# Side-chain choices in an antibody Fv against a Prevotellaceae DUF306 protein

The target, a DUF306 domain-containing protein from Prevotellaceae: MKKFIYFIPAFLLFFASCASTKSVYQLTGEWSVVNLNGQNITPSEATPYLGFDINENRLYGFTGCNRLTGNLDANKFLKGKAEFGHLATTRMLCQDDKFEQPFLEALNKVKTSEVNGEEILLKDEQGKVIITLKKKKADK

The starting antibody Fv: VH: QVQLVQSGAEVKKPGSSVKVSCKASGYNFDEYSTHWVRQAPGQGLEWIGVINPENGITAYNQKFKGRATITADKSTSTAYMELSSLRSEDTAVYYCARQHRFDPDLDLGLDVWGQGTLVTVSS VL: QIQLTQSPSSLSASVGDRVTITCSASSSVNFMYWYQQKPGKAPKAWIYKTSNLQSGVPSRFSGSGSGTDYTLTISSLQPEDFATYYCQQPFNRPYTFGGGTKVEIK

A model of the two together, with the target as the first chain:
Amino acid sequence: MKKFIYFIPAFLLFFASCASTKSVYQLTGEWSVVNLNGQNITPSEATPYLGFDINENRLYGFTGCNRLTGNLDANKFLKGKAEFGHLATTRMLCQDDKFEQPFLEALNKVKTSEVNGEEILLKDEQGKVIITLKKKKADK
Amino acid sequence: QVQLVQSGAEVKKPGSSVKVSCKASGYNFDEYSTHWVRQAPGQGLEWIGVINPENGITAYNQKFKGRATITADKSTSTAYMELSSLRSEDTAVYYCARQHRFDPDLDLGLDVWGQGTLVTVSS
Amino acid sequence: QIQLTQSPSSLSASVGDRVTITCSASSSVNFMYWYQQKPGKAPKAWIYKTSNLQSGVPSRFSGSGSGTDYTLTISSLQPEDFATYYCQQPFNRPYTFGGGTKVEIK
């Protein structure tokens, strides 16, 4: 116990621990849908996105037409469990709403998640990737 | 105080058209979409379509595509549903109902319904 | 489109009985909505977002469920609960209703 206090190996272990403690805060912000059900999405004002509000334990987003909200357990999400609870939406009608129904249908099928740096894969119960997210770059 | 009042019953011949009105009062008409739902005698409820009265955007059940036209007049807070090429199977009570458009906390479903308009299609 | 199957299509029960109505969706939905309709009247909003009672709905009514399977329960049936109950999904267009469950008092 106390014999490691001044030992260089304990300092090296401390560095390894710090590097491995990257947190749920990597999820913070907005993530564009770049692939939906195997089809790539060309960026536009109708591009769906998800946002993660870690401090409020909230999922939020945009269907291409409506705003959505849900629950987020960020620790479970990082470990591969995607549990958003009941997704609530606004009830707007839009001229360009081609993504809304397929996106909401896909979100209902999501069971697991895989977070790979600035990419997130959302998978159905068979492990098929049905939504691919890419982190939006901050505007500055 | 919130209410939807529909036009009166109609008797129509096959091949003709009918236009049902739905006048809103007691709320801000632009904050709600107006839906149309029908019920044939002894049958369940069937969604026809919806209009956003703010911008005139509509969506329809594909079953009624080409026959149903939903419009709104913001100046009178009135929605309309017109059904063309009427058949005996179109005999039903036609309802309008509202749903809040943009605040999920105010989404109580189809919370207020009109009294219904019986449309009878017979030769 | 999402089909909603209600069960039973009709039932008869005594005052005071517990009544359960089920609604099964052909694919997953986020919420279920319920409407009560009495003969010759327009439907009334009854339960919104699966489990929330509309204003004025007695506390003997409850709703539950998730995914594809939803229920409406009346804990102690009263004579005024005689009506047809419809489930409804506003998740995917066209919005659809269940076929209805007619509740009759013995």
């Amino acid at each position: 116990m106390k014999k490691f206090i001044y030992f260089i190996p304990a300092f090296l272990l401390f560095f390894a621990s710090c590097a491995s403690t990257k947190s749920v805060y990597q999820l913070t912000g907005e993530w564009s849908v770049v692939n939906l059900n195997g089809q790539n999405i060309t960026p536009s004002e109708a591009t769906p996105y998800l946002g993660f509000d870690i401090n409020e334990n909230r999922l939020y987003g945009f269907t291409g037409c409506n705003r959505l909200t849900g629950n987020l357990d960020a620790n479970k999400f990082l470990k591969g469990k995607a549990e958003f609870g009941h997704l609530a939406t606004t009830r707007m009608l839009c001229q360009d709403d081609k993504f809304e129904q397929p996106f909401l249908e896909a979100l209902n099928k999501v069971k697991t998640s895989e977070v790979n740096g600035e990419e997130i894969l959302l998978k159905d119960e068979q492990g098929k990737v049905i939504i691919t997210l890419k982190k939006k770059k901050a505007d500055k | 105080q919130v209410q939807l009042v529909q036009s009166g019953a109609e008797v129509k011949k096959p091949g003709s058209s009918v236009k049902v009105s739905c006048k809103a009062s007691g709320y801000n008409f632009d904050e709600y979409s107006t839906h149309w739902v029908r019920q044939a005698p002894g049958q369940g409820l069937e969604w026809i379509g919806v209009i956003n009265p703010e911008n005139g955007i509509t969506a329809y059940n594909q079953k009624f595509k080409g026959r149903a036209t939903i419009t709104a007049d913001k100046s009178t807070s009135t929605a309309y549903m017109e059904l063309s090429s009427l058949r005996s199977e179109d005999t039903a009570v036609y309802y309008c109902a509202r749903q809040h458009r943009f605040d999920p906390d105010l989404d109580l479903g189809l919370d207020v319904w009109g009294q219904g308009t019986l449309v009878t299609v017979s030769s | 489109q999402i089909q909603l199957t209600q069960s039973p299509s009709s039932l008869s029960a005594s005052v005071g009985d517990r009544v359960t109505i089920t609604c099964s969706a052909s694919s997953s939905v986020n919420f279920m909505y319920w409407y009560q309709q009495k003969p010759g009247k327009a439907p009334k909003a009854w339960i919104y977002k699966t489990s929330n009672l509309q204003s004025g709905v007695p506390s003997r009514f409850s709703g539950s469920g998730s995914g594809t399977d939803y229920t409406l329960t009346i804990s102690s049936l009263q004579p005024e609960d005689f009506a047809t109950y419809y489930c409804q999904q506003p998740f995917n267009r066209p919005y659809t209703f269940g076929g209805g469950t007619k509740v009759e008092i013995k």

The site consisted mostly of a target loop running from His86 to Asp97, together with the strand residues Arg67 and Thr69 and the helical residues Gln101, Leu104, Glu105 and Asn108. Below, H: and L: mark the antibody's heavy and light chains, and residues without a prefix belong to the target. Numbering is sequential along each chain and follows no antibody scheme. All structures and binding outcomes here were computed, not measured.

## The CDRs around Arg91, Leu93 and Asp97

The first step was H:Ser33Gly, and with it applied, binding was predicted to weaken sharply relative to the starting design. This CDR-H1 serine had only grazed Arg91, yet the glycine variant could not be placed reliably on the target. So slight a contact did not explain the loss. Glycine allows more backbone freedom and may have loosened the loop.

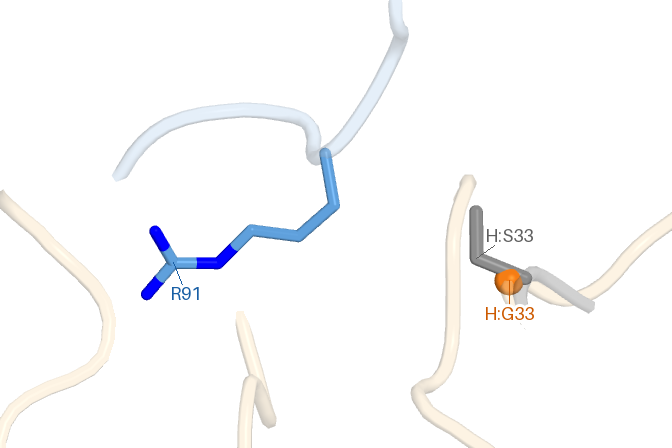
H:Ser33Gly beside target Arg91, overlaid on the earlier design's pose, with the old side chain in gray, the new one in orange and target residues in blue. Dashes in these pictures mark polar contacts in a single prediction; the discussion ignores those that don't recur across predictions.

Next, again from the starting design, came L:Arg93Ile, which seemed to hurt predicted binding badly. The arginine in CDR-L3 had formed a salt bridge with Asp97, while the isoleucine variant gave no trustworthy bound structure. The mutation both removed a charge and put a branch next to the backbone, and this step alone could not separate those effects.

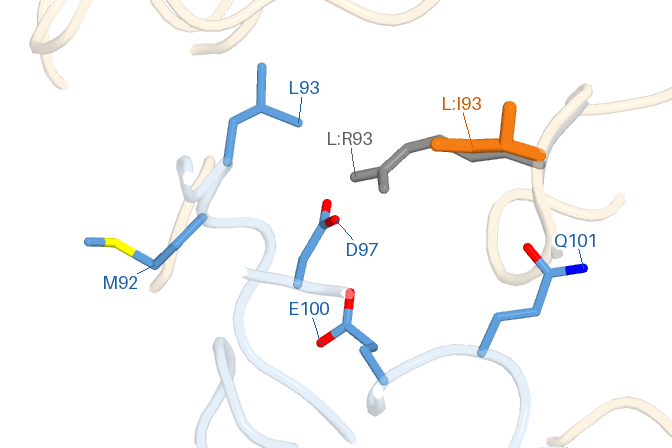
L:Arg93Ile overlaid on the earlier design's pose, with target Met92, Leu93, Asp97, Glu100 and Gln101.

For H:Asp107Leu, the direction of predicted binding was steeply downward. The CDR-H3 aspartate had made a salt bridge with Arg91, and with leucine the binding arrangement became uncertain. Leucine has a roughly similar shape but offers nothing to a positively charged guanidinium group, so the missing charge partner was a likely part of the cost.

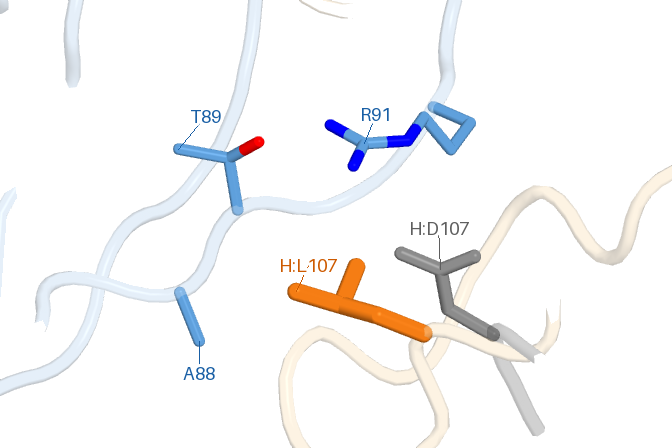
H:Asp107Leu with target Ala88, Thr89 and Arg91.

Honestly, the H:Val50Arg mutant looked like a major setback in the predictions. The valine in CDR-H2 had rested against Leu93, one small hydrocarbon side chain against another. No dependable complex emerged with arginine, which was plausibly too long and too polar for that spot. The starting sequence remained the best design so far.

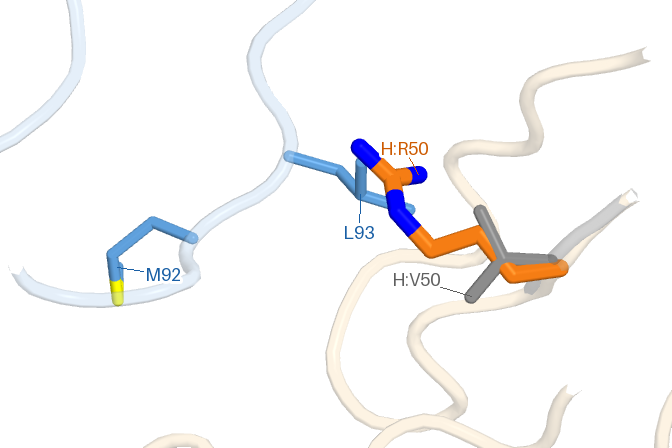
H:Val50Arg overlaid on the earlier design's pose, with target Met92 and Leu93.

When L:Arg93Leu was applied, binding was expected to stay about the same. The salt bridge to Asp97 was gone, and the leucine only brushed the target's Leu93. That changed the reading of the isoleucine result: both mutations removed the charge, so charge loss alone could not explain the earlier drop. Isoleucine's branching near the backbone may have suited this loop poorly. With nothing gained, the arginine stayed.

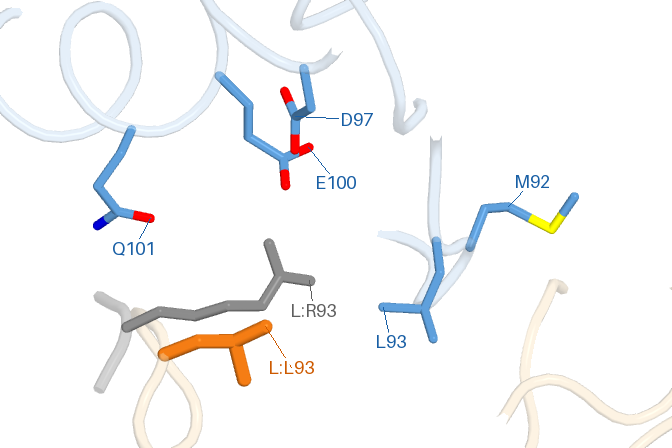
L:Arg93Leu with target Met92, Leu93, Asp97, Glu100 and Gln101.

## CDR-H2 and the stretch from Leu93 to Gln95

The verdict on H:Asn52Ala was that it seemed to help predicted binding a great deal. Alanine lay against Leu93 just as asparagine had, and over in CDR-H3, H:Phe102 gained a contact with Met92. A polar amide is costly to bury beside a leucine, so a methyl group may have been the better neighbor, perhaps also leaving room for nearby loops to settle. This became the best design so far, and the following steps were built on it.

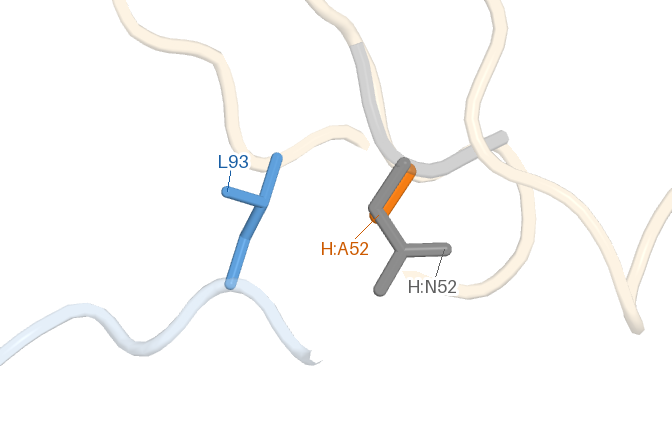
H:Asn52Ala with target Leu93.

For H:Thr58Ile, computed binding moved in neither direction to speak of. The threonine had been at the very edge of contact with Leu93, and the isoleucine found no lasting partner on the target. Elsewhere, L:Asn30 lost its packing against Leu87. Extra hydrophobic surface apparently did little where it did not meet the target, and the mutation was not kept.

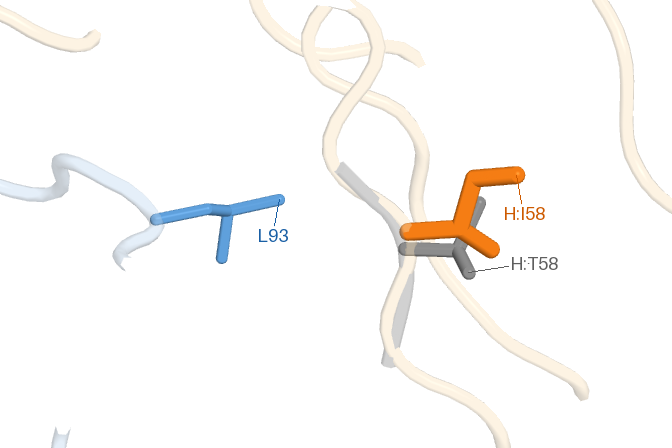
H:Thr58Ile with target Leu93.

Frankly, H:Ile57Asn looked like a wash for predicted binding. The isoleucine had lain across Leu93, Cys94 and Gln95, whereas asparagine touched only Leu93 but added a hydrogen bond to its backbone. H:Arg101 gained packing against Met92, while L:Asn30 lost its packing against Leu87 and a hydrogen bond to Asn108. The gains and losses may have canceled, and isoleucine was retained.

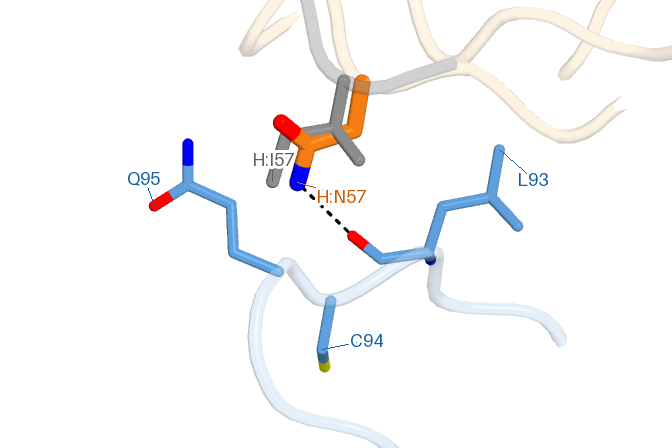
H:Ile57Asn with target Leu93, Cys94 and Gln95.

## Arg91 and the nearby helix

With H:Asp107Ala applied, binding was predicted to weaken, and the mutation was dropped. In place of the salt bridge to Arg91, alanine made only glancing contact with Thr89 and Arg91. H:Pro104 picked up Ala88 and L:Phe91 picked up Gln101, but L:Asn92 lost its hydrogen bond to Glu105. Both a small and a larger nonpolar residue had now fared worse than H:Asp107, which pointed to the carboxylate itself as the useful feature.

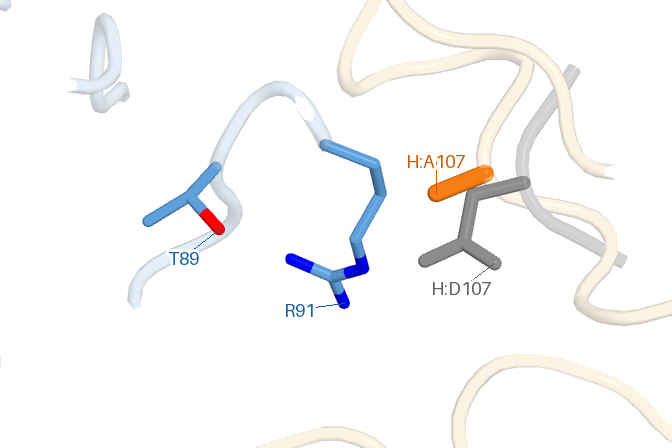
H:Asp107Ala with target Thr89 and Arg91.

The next step paired H:Ala52Val with L:Asn92Gln, and together they seemed to hurt modeled binding. Valine still sat against Leu93. Glutamine kept the asparagine's contact with Gln101 and its hydrogen bond to Glu105, but no longer packed against that glutamate. Both mutations added bulk, so either could have disturbed a close fit, but neither was tested alone. The pair was not carried forward.

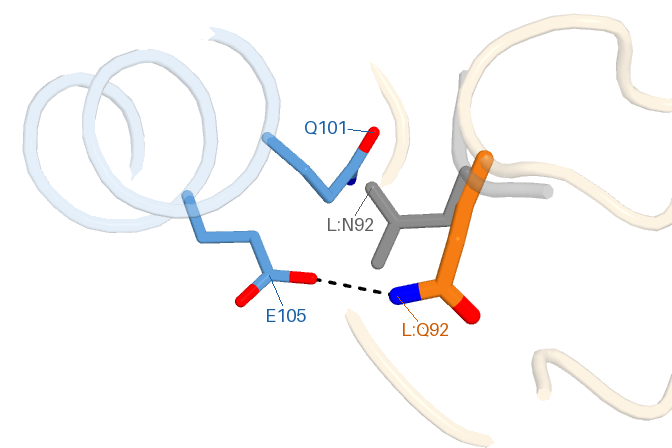
L:Asn92Gln with target Gln101 and Glu105.

For L:Pro90Asp, the direction of predicted binding was upward. The CDR-L3 proline had packed against Arg91 and hydrogen-bonded to it through the backbone. Aspartate kept that bond and exchanged the packing for a salt bridge. H:Arg101 also gained contact with Met92, while L:Asn30 stopped packing against Leu87. An arginine can engage carboxylates on different edges of its guanidinium group, so Arg91 plausibly had room for an acidic partner in addition to H:Asp107. The best design so far now carried H:Asn52Ala and L:Pro90Asp.

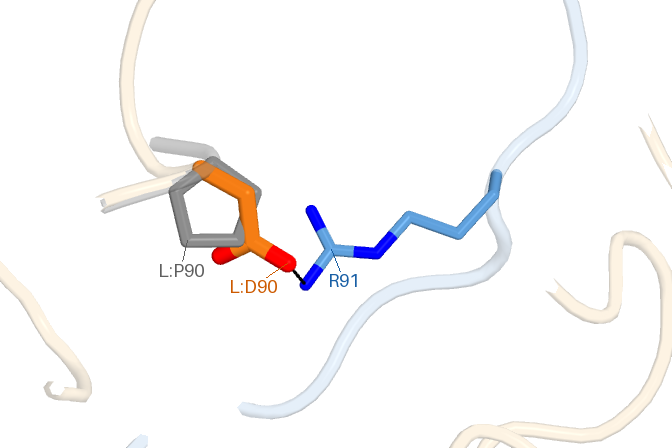
L:Pro90Asp with target Arg91.

## The heavy chain along the target loop

In plain terms, the H:Arg101Pro mutant looked like a draw in the predictions. Proline preserved the main-chain hydrogen bond between this CDR-H3 position and Arg91, and it leaned on Arg91 where the old side chain had leaned on Met92. H:Ala59 gained contact with Leu93, and H:Gln99 lost contact with Arg91. The positive charge at H:101 therefore seemed dispensable, although the proline was not adopted.

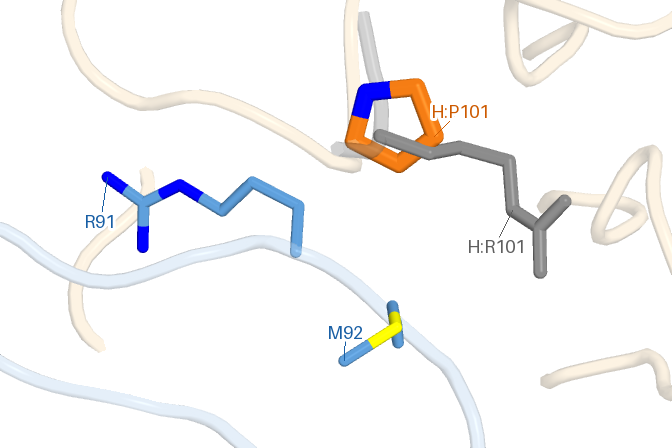
H:Arg101Pro with target Arg91 and Met92.

When H:Ile57Glu went in, binding was expected to hold roughly steady. The isoleucine had been touching Leu93 and Cys94; glutamate touched Leu93 and Gln95 and hydrogen-bonded to the latter. L:Phe31 also gained contact with Leu87. As with asparagine earlier, a polar residue seemed able to substitute here while still covering Leu93, but it brought no advantage, and isoleucine stayed.

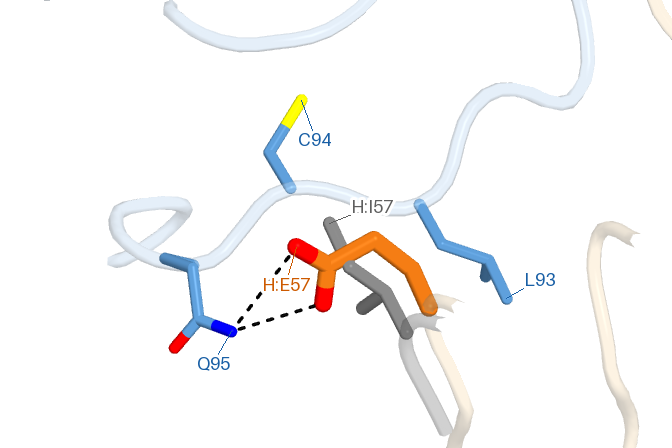
H:Ile57Glu with target Leu93, Cys94 and Gln95.

As for H:Phe102Tyr, it seemed not to matter for predicted binding. Either aromatic ring rested against Met92, and L:Phe31 again picked up Leu87. Aromatic rings pair well with methionine, so the ring probably did the work while the hydroxyl added little. Phenylalanine was kept.

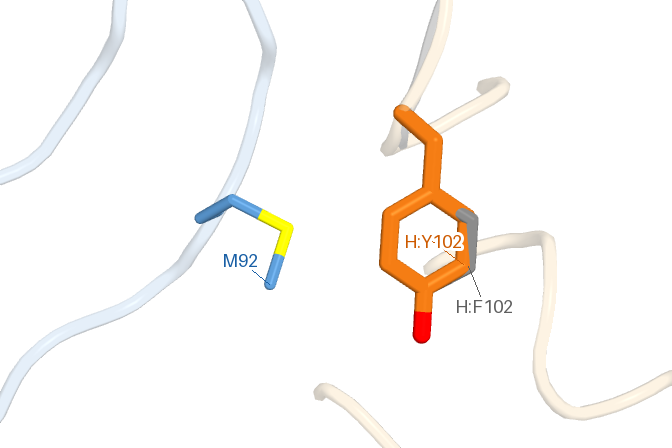
H:Phe102Tyr with target Met92.

For H:Arg101Ile combined with H:Pro104Ile, predicted binding moved upward, and both were kept. H:Ile101 preserved the main-chain hydrogen bond with Arg91 and the packing against Met92. Where H:Pro104 had touched Thr89 and Thr90, isoleucine also reached Thr69 and Ala88, and L:Phe31 gained Leu87. Wider coverage of those methyl-bearing side chains was a plausible reason for the gain, but neither mutation was tried alone, so the credit belonged to the pair.

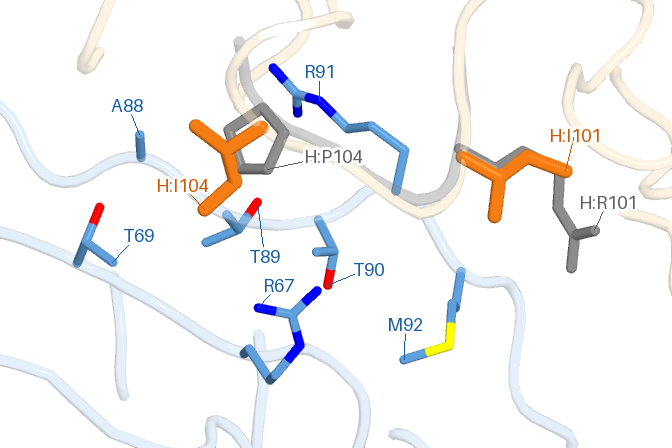
H:Arg101Ile and H:Pro104Ile with target Arg67, Thr69 and Ala88 through Met92.

## The interface as a whole

The best design overall carried H:Asn52Ala, H:Arg101Ile, H:Pro104Ile and L:Pro90Asp. It was predicted to bind far better than the starting design, and its interface was modeled with confidence.

Its sequence: VH: QVQLVQSGAEVKKPGSSVKVSCKASGYNFDEYSTHWVRQAPGQGLEWIGVIAPENGITAYNQKFKGRATITADKSTSTAYMELSSLRSEDTAVYYCARQHIFDIDLDLGLDVWGQGTLVTVSS VL: QIQLTQSPSSLSASVGDRVTITCSASSSVNFMYWYQQKPGKAPKAWIYKTSNLQSGVPSRFSGSGSGTDYTLTISSLQPEDFATYYCQQDFNRPYTFGGGTKVEIK

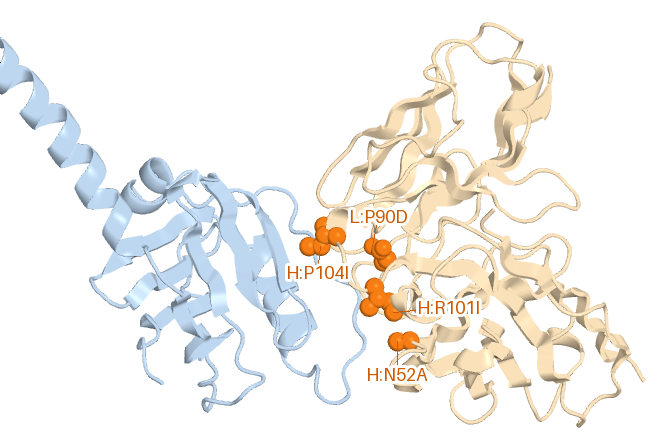
The whole final complex, with the target in pale blue, the binder in pale orange and the side chains that differ from the start as orange spheres.

The predictions favored acidic partners for Arg91, supplied by aspartates at H:107 and L:90. In the final model these were supported by a hydrogen bond from L:Tyr33, packing from H:Gln99 and the backbone of H:101. Against Leu93, the preference was for compact nonpolar residues, namely valine at H:50 and alanine at H:52. Met92 was well served by an aromatic ring at H:102, and isoleucines at H:101 and H:104 were favored together, covering Met92, Thr69 and Ala88 through Thr90. The light chain completed the interface, with L:Asn30 and L:Phe31 near His86 and Leu87, and L:Phe91 and L:Asn92 against the helix, though none of these was varied on its own.

There was more freedom at H:57 and H:58, and L:93 accepted leucine in place of arginine. The predictions argued against nonpolar replacements for H:Asp107, arginine at H:50, glycine at H:33, isoleucine at L:93, and enlarging H:Ala52 and L:Asn92 together.